# Supplementary Note: A Nanobody on the Tryptophan Face of a DUF6922 Domain

## The site and the starting interface

The target is the DUF6922 domain-containing protein from *Capnocytophaga canis*, and the binder is a nanobody. The site poses a mixed chemical problem. Its middle is greasy and aromatic, with Trp14 and Trp17 flanked by Phe11, Pro12 and Tyr73. Around that patch lie polar and charged groups: Asp9, Asn13, Glu18, Asn39, His40 and Arg94. A binder has to cover the rings while still offering hydrogen bonds to the polar rim and the exposed backbone.

All structures and outcomes here come from a structure prediction model; no assay has measured any of them.

Target sequence: MNKDYQIVDFFPNWMFWEYDVSKLSFKEDKKLIIERVLNHSTLENLPQNIAILERLYNKKYITKVAVNSKSIYGNENIEFIALRYNVSPKKFYRYINQFYE

Starting nanobody sequence: QVQLVESGGGSVQAGGSLRLSCVASGDVDSIVAYGWFRQAPGKEREGVAALLVGNLKTYYADSVKGRFTVSLDNAKNTVYLQMNSLKPEDTALYYCAAWARTDDPLHPNRYDVYWGQGTQVTVSA

Co-folded model of the target and the binder:
Amino acid sequence: MNKDYQIVDFFPNWMFWEYDVSKLSFKEDKKLIIERVLNHSTLENLPQNIAILERLYNKKYITKVAVNSKSIYGNENIEFIALRYNVSPKKFYRYINQFYE
Amino acid sequence: QVQLVESGGGSVQAGGSLRLSCVASGDVDSIVAYGWFRQAPGKEREGVAALLVGNLKTYYADSVKGRFTVSLDNAKNTVYLQMNSLKPEDTALYYCAAWARTDDPLHPNRYDVYWGQGTQVTVSA
């Protein structure tokens, strides 16, 4: 039996601060949901939130969204995501590579 | 219970600056995030900027990036919106918002949202 889950059953509403969360859909807004959770999680909560995303969405799709997003920044979050999905942090648009400066 | 009071609105010429203030009172320790929103006549309210209290990370609408800065003075429980290089399209009623924790274990991801009364910003050509 399908449950009628809402976004706030999984993720805090302030992650989607500019939206009416009740109008967001797991199916229609999956790119937004993935981007927001990856970017707005504290590093402490990021592993738990990634585990939730992987229950909702395919890991290859999450990786594709993450690498192609201009909305994910913060080297700490990017490095964790990159390690989780075995990609180079340098593939992320907002990664700041301090070793070349 | 959280109360928010905005101030600092007014009229300014295009290219000018204004600084909005939002003073929070009540259960201020429960606040996890602040936001600034605006609504122009005949338009829907839109998000302008947000700030997370725990790590001070900030977020901006594309239309205001590079011109507006949100900041927090924890000692005064006051969030600011510094608005530079103002344009006529920035004319709107500006609202402060806060997301506050509840003690509802059945809904741990649901934060109460509190709103101020709004402060008017008018930018003339």

Residues are numbered sequentially along each chain, not by an antibody scheme.

In the starting design, all three binding loops of the nanobody take part. Val32 in CDR1, Leu52 in CDR2 and Trp99 in CDR3 lie against the target's Trp14. Trp99 also reaches Trp17, as do Ala50 and Tyr59 of CDR2 and the framework residue Phe37. The side chain of Lys57 hydrogen-bonds to the target's backbone at Asn39 and Tyr73. In CDR3, Asn109, Arg110 and Tyr111 run along the target's stretch from Val8 to Trp14. Each edit below is made on the best design so far.

## Around the rims of the three loops

Round 1 makes the edit His107Arg, in CDR3. It scores level with the starting design, which remains the best. His107 has no steady contact with the target, and neither does the arginine that replaces it. The added positive charge probably sits too far from the target to matter much.

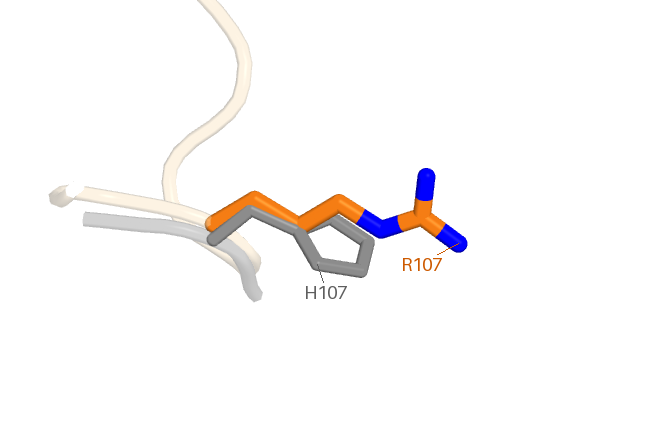
Close-up of His107Arg, with the old side chain in gray and the new one in orange; target residues would be blue, but none is close enough to be drawn. Throughout, dashed lines are the polar contacts of just the one model drawn; the description keeps to bonds found in a majority of the models.

Round 2 turns to CDR1 with Val32Ile. Predicted binding is about unchanged, and the edit is not kept. Valine rests against the target's Trp14, and isoleucine does the same. Both are greasy and branched, so the slightly larger side chain likely offers the tryptophan much the same surface.

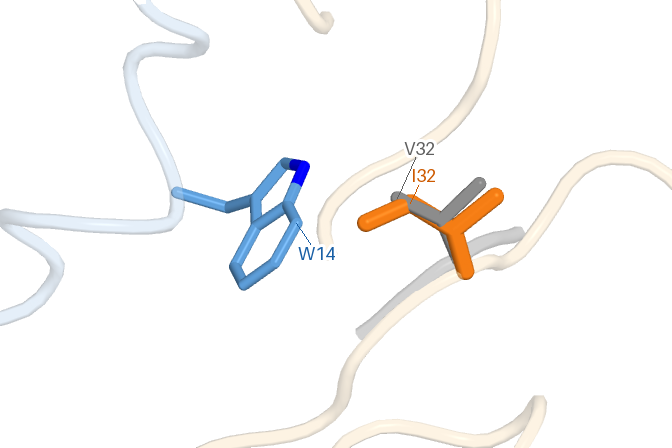
Close-up of Val32Ile beside the target's Trp14.

Round 3 tries Asn55Ala in CDR2. The result is again roughly a tie, and the starting design stays in place. Asn55 only grazes the target's Thr42, and alanine loses even that. So faint a contact probably contributes little to the computed binding.

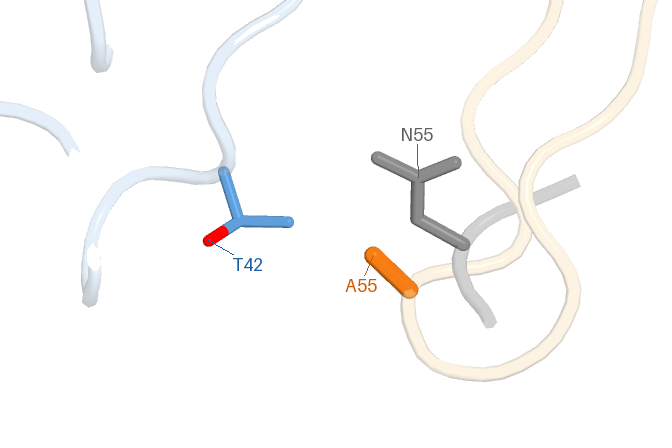
Close-up of Asn55Ala near the target's Thr42.

Round 4 makes the edit Asp112Asn, near the end of CDR3. This version ranks better and becomes the best design so far. The edit swaps a negatively charged side chain for a neutral one of similar size. Neither residue has a steady contact with the target, so the contacts do not explain the gain.

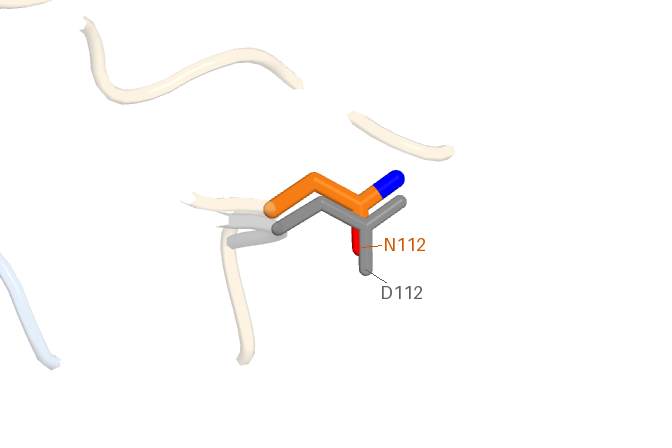
Close-up of Asp112Asn, with no target residue close enough to be drawn.

## The CDR2 floor and the CDR3 arginine

Round 5 edits the floor of CDR2 with Ala50Val. It ranks far worse, so alanine stays. Ala50 sits against the target's Trp17, and valine still does. The losses are in its neighbors: Lys57 no longer hydrogen-bonds to the target's Asn39, and Tyr59 comes away from Trp17. A plausible reading is that the bulkier side chain crowds a tight spot and disturbs the residues around it.

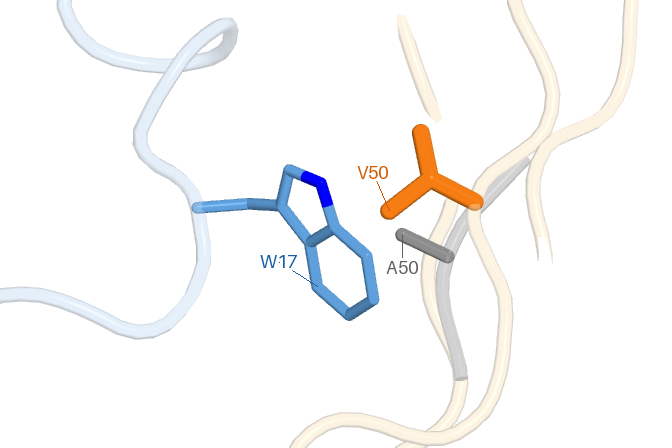
Close-up of Ala50Val against the target's Trp17.

Round 6 tests Arg110Ser in CDR3. Predicted binding is weaker, and the edit is dropped. The arginine hydrogen-bonds to the target's Gln6 and lies along Val8. Serine gives up the hydrogen bond and makes only slight contact with Val8 and Asn13. It is probably too short to replace what the long arginine reaches. The binder's Lys65 also moves away from the target's Arg94, but separating two positive charges would not be expected to hurt.

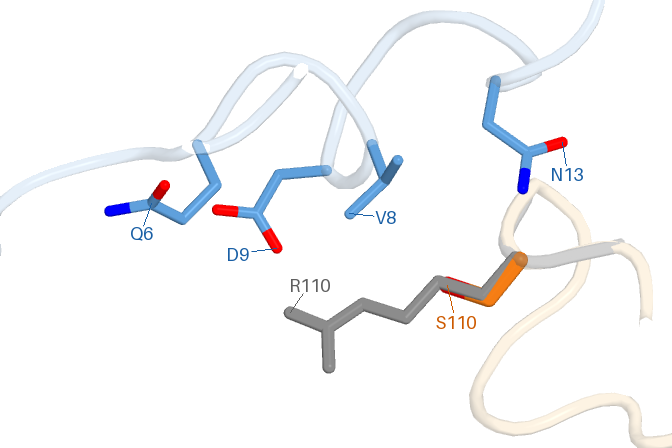
Close-up of Arg110Ser near the target's Gln6, Val8, Asp9 and Asn13.

## CDR1 beside the two tryptophans, and the CDR2 tip

Round 7 makes the edit Ala33Leu in CDR1. Computed binding goes up, and the leucine is carried forward alongside Asn112. Ala33 makes only marginal contact with the target's Trp14, whereas leucine settles against both Trp14 and Trp17. The likely benefit is simple: a larger greasy side chain covers more of two greasy rings.

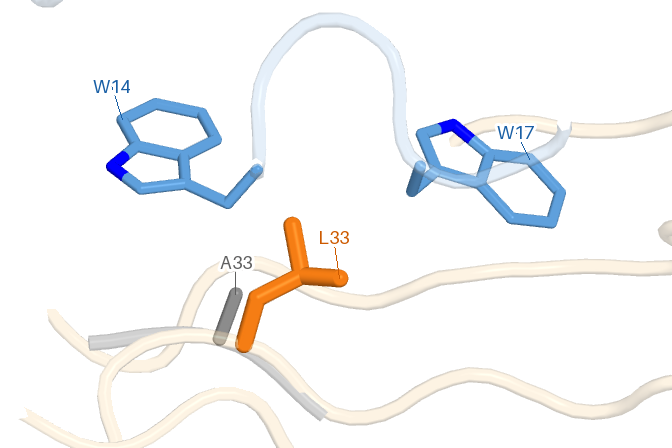
Close-up of Ala33Leu facing the target's Trp14 and Trp17.

Round 8 returns to the CDR2 tip with Asn55Asp. The variant scores below the best design so far and is set aside. The aspartate touches the target's Thr42 as lightly as asparagine does, but contacts elsewhere shift. Lys57 loses its hydrogen bond to Asn39 and its packing against Tyr73, and the backbone of Thr58 loses its hydrogen bond to Tyr73. Lys65 gains a hydrogen bond to Tyr73. Since alanine was tolerated here in an earlier background, the new negative charge is a likelier culprit than the missing asparagine.

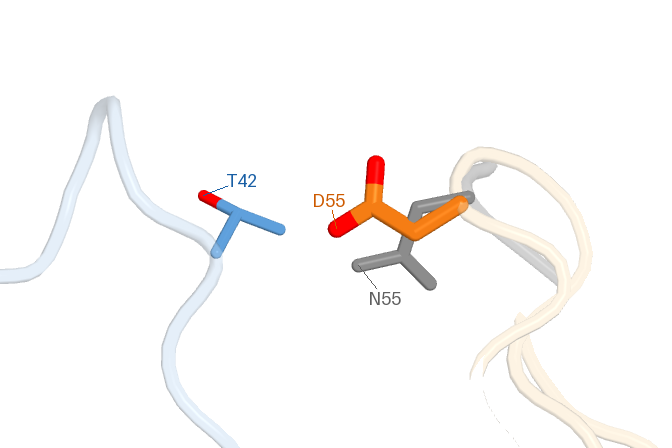
Close-up of Asn55Asp near the target's Thr42.

## Tyr111 against Pro12, Asn13 and Trp14, with a look at Tyr59

Round 9 makes the edit Tyr111Arg in CDR3. It is predicted to diminish binding by a large margin, and tyrosine stays. Tyr111 lies against the target's Pro12 and Trp14, while its backbone hydrogen-bonds to Asn13. Arginine keeps the backbone bond and the contact with Trp14 but loses Pro12. The Thr58 backbone bond to Tyr73 also goes. A charged, non-aromatic side chain is probably a poor substitute for a ring here.

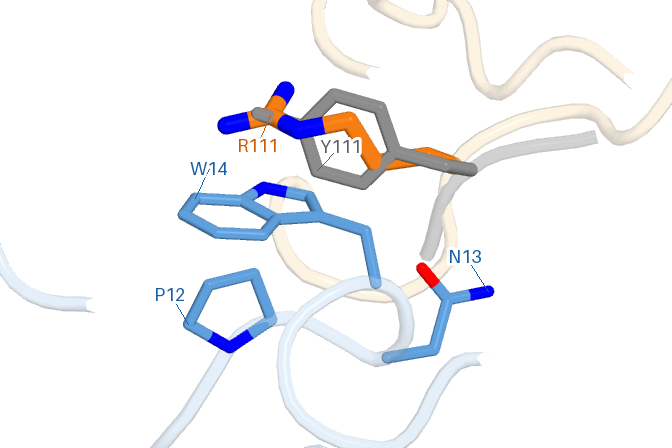
Close-up of Tyr111Arg near the target's Pro12, Asn13 and Trp14.

Round 10 places a greasy residue at the same position, Tyr111Ile. This too ranks far worse, and the best design is unchanged. Isoleucine retains the backbone hydrogen bond to Asn13 and the contact with Trp14, and again Pro12 is lost. As isoleucine carries no charge, charge alone cannot account for the poor results here; the absence of an aromatic ring fits both.

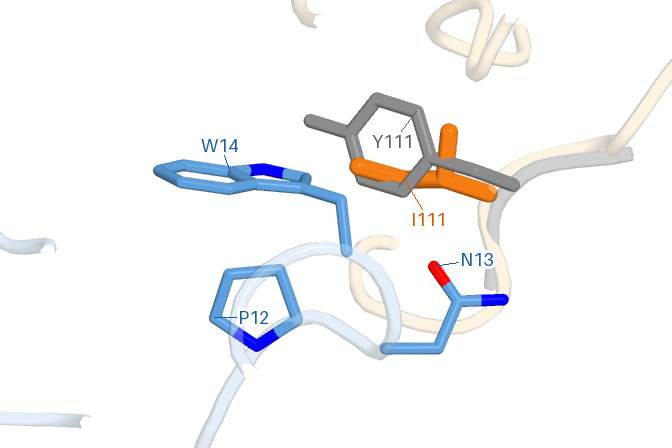
Close-up of Tyr111Ile near the target's Pro12, Asn13 and Trp14.

Round 11 moves to CDR2 with Tyr59His. Scores barely move, and the tyrosine is retained. Tyr59 touches the target's Trp17, His40 and Tyr73. Histidine keeps Trp17, leaves the other two and picks up Arg36. Nearby, Leu52 now rests on His40, and Lys65 no longer sits close to Arg94. The new contacts may offset the lost ones, with a ring still facing Trp17.

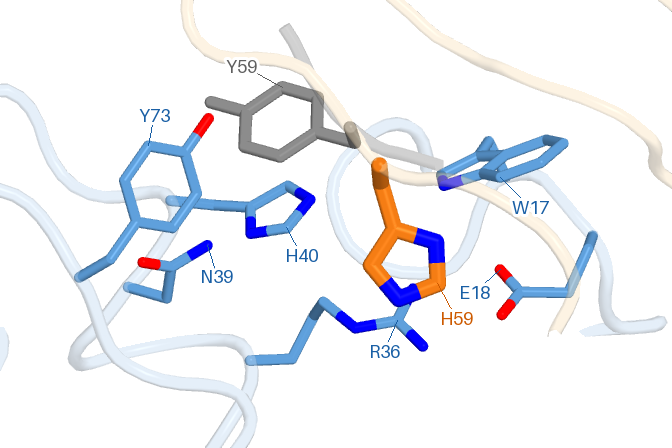
Close-up of Tyr59His among the target's Trp17, Glu18, Arg36, Asn39, His40 and Tyr73.

Round 12 goes back to CDR3 with Tyr111Lys. Predicted binding is much weaker, so this edit is not adopted. The contacts match those of isoleucine: the backbone bond to Asn13 and the packing on Trp14 persist, and Pro12 is left uncovered. Like arginine, lysine brings a positive charge and no ring, which probably suits this greasy, aromatic spot badly.

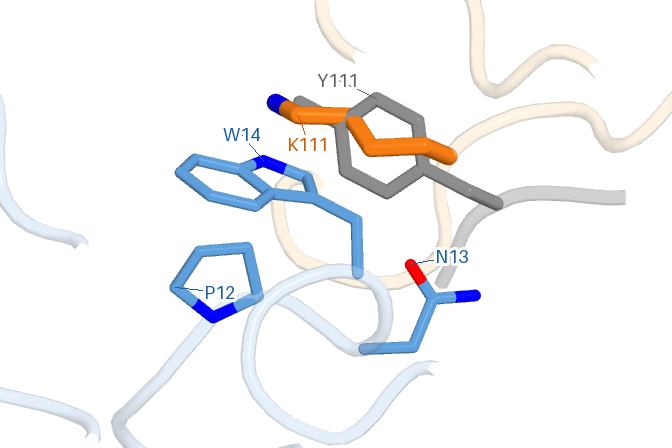
Close-up of Tyr111Lys near the target's Pro12, Asn13 and Trp14.

Round 13 makes the edit Tyr111Trp. It performs about as well as the best design so far, which is kept. Tryptophan also loses Pro12 while holding Trp14 and the backbone bond to Asn13. Losing Pro12 therefore cannot by itself explain the poor showing of arginine, isoleucine and lysine. What tyrosine and tryptophan share is an aromatic side chain, and that is the likelier requirement.

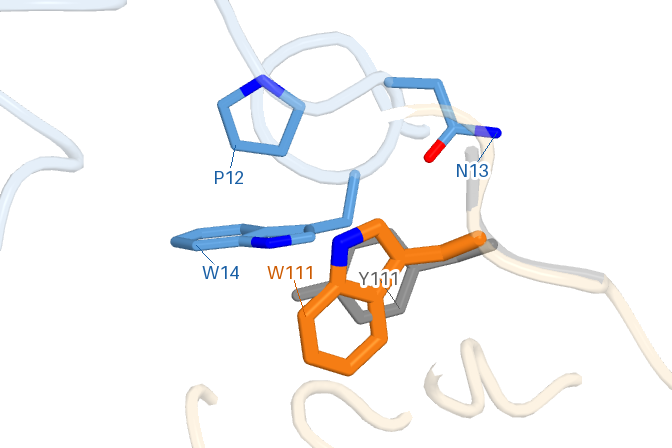
Close-up of Tyr111Trp near the target's Pro12, Asn13 and Trp14.

## The surface facing Trp17

Round 14 revisits the CDR2 floor with Ala50Trp. It ranks far worse, and alanine keeps its place. The model does not settle on a trustworthy placement for this variant, so it offers no contacts to compare. Its size is the natural suspect: tryptophan is much larger than valine, which already fared badly where alanine fits against Trp17.

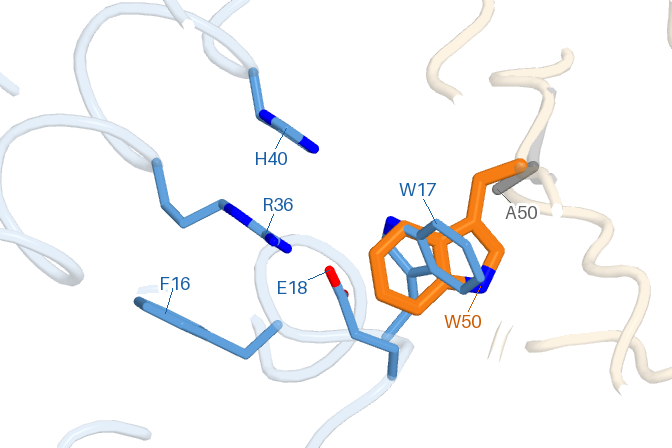
Close-up of Ala50Trp, laid onto the earlier design's pose, near the target's Phe16, Trp17, Glu18, Arg36 and His40.

Round 15 makes the edit Trp99Thr in CDR3. Computed binding goes down sharply, and the tryptophan stays. Trp99 spans the target's Trp14 and Trp17; threonine touches only Trp14. Farther off, Lys57 loses its packing on Tyr73 and the Thr58 backbone loses its bond there, while Lys65 gains a hydrogen bond to the same tyrosine. The small, partly polar threonine probably leaves too much aromatic surface uncovered.

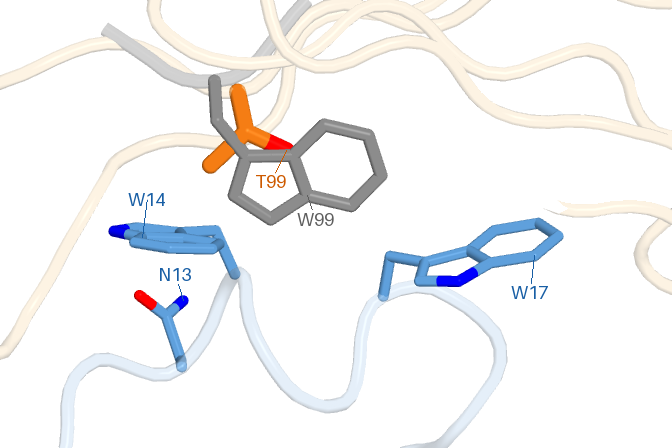
Close-up of Trp99Thr near the target's Asn13, Trp14 and Trp17.

## CDR2 across Asn39, His40 and Tyr73

Round 16 tries Leu52Gln in CDR2. The edit is predicted to boost binding, and it joins Asn112 and Leu33 in the best design so far. Leucine lies on the target's Trp14, and so does glutamine. With the same contact before and after, nothing in the interface explains the improvement. It does show that a polar side chain is acceptable against this ring.

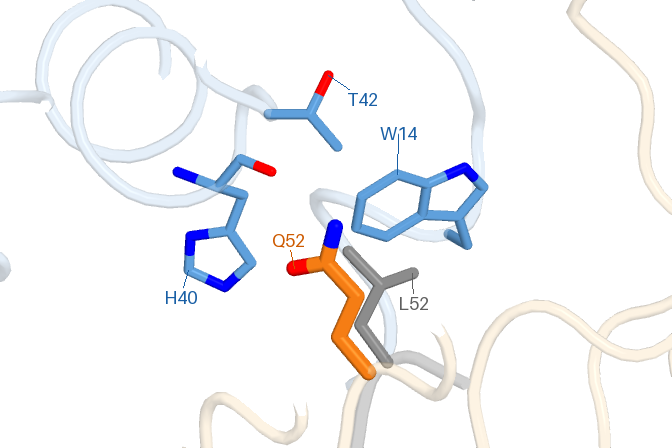
Close-up of Leu52Gln near the target's Trp14, His40 and Thr42.

Round 17 makes the edit Lys57Gln. The variant ranks worse and is left out. In the current best design, the Lys57 side chain hydrogen-bonds to the backbone of Asn39 and Tyr73 and to the side chain of Asn39, and it packs against Tyr73. Glutamine keeps only the bond to the Asn39 backbone. The Thr58 backbone bond and the Tyr59 contact, both to Tyr73, disappear too. A shorter, uncharged side chain probably cannot serve as many partners.

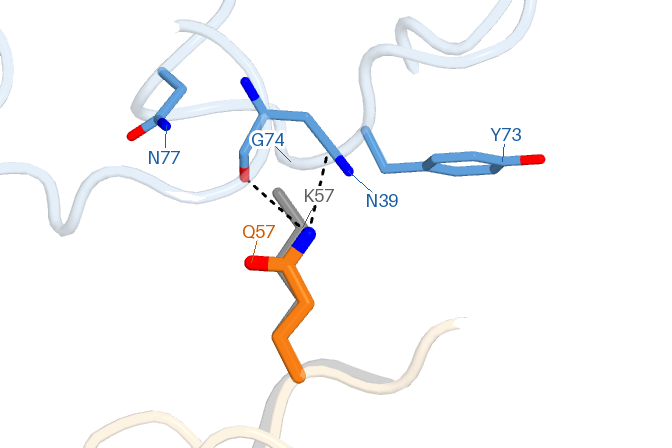
Close-up of Lys57Gln near the target's Asn39, Tyr73, Gly74 and Asn77.

Round 18 makes the edit Tyr59Phe. There is no real difference in rank, and tyrosine remains. Phenylalanine touches the same three target residues, Trp17, His40 and Tyr73. The two side chains differ only by a hydroxyl group, which therefore seems to add little to the prediction.

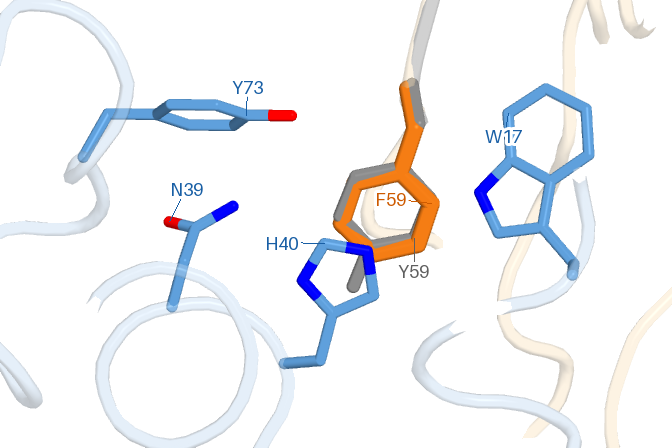
Close-up of Tyr59Phe near the target's Trp17, Asn39, His40 and Tyr73.

## The final design and what this site wants

The best design overall is the one reached with Leu52Gln. It combines Ala33Leu, Leu52Gln and Asp112Asn, and it ranks far better than the starting design, with a confidently predicted interface.

Final nanobody sequence: QVQLVESGGGSVQAGGSLRLSCVASGDVDSIVLYGWFRQAPGKEREGVAALQVGNLKTYYADSVKGRFTVSLDNAKNTVYLQMNSLKPEDTALYYCAAWARTDDPLHPNRYNVYWGQGTQVTVSA

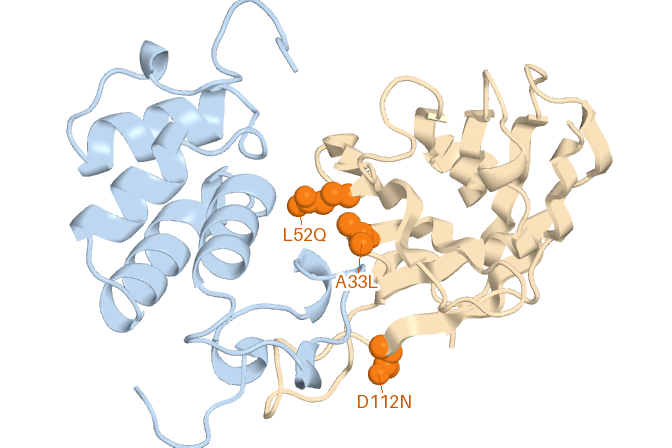
The whole final complex, with the target in pale blue, the binder in pale orange and the side chains that differ from the start shown as orange spheres.

The predictions favor a binder that covers the target's Trp14 and Trp17 with well-fitted greasy and aromatic side chains. Position 99 wants a large aromatic; tryptophan far outranks threonine, the only alternative tried. Position 111 favors a ring, since tyrosine and tryptophan score alike while arginine, lysine and isoleucine all fall far behind. Position 33 gains from leucine over alanine. Position 32 accepts valine or isoleucine equally.

Position 50 calls for the opposite: a small residue. Alanine fits against Trp17, and both valine and tryptophan cost a great deal. Covering a tryptophan is useful only where there is room.

The polar rim favors long side chains that can reach it. Lysine at 57, serving Asn39 and Tyr73, outranks glutamine, and arginine at 110, near Gln6 and Val8, outranks serine. Position 59 is more forgiving: tyrosine, phenylalanine and histidine rank about the same, and all three carry a ring.

Some lessons are less certain. Asparagine at 112 and glutamine at 52 each improve the ranking, but the contacts do not show why. At 55, alanine is harmless and aspartate is not, so a negative charge there is best avoided. Position 107 has no steady contact, and the one change tried there makes little difference. Finally, Lys65 still sits close to the target's Arg94 in the final design. Two like charges are rarely helpful, but no edit tests that position directly, so its cost remains open.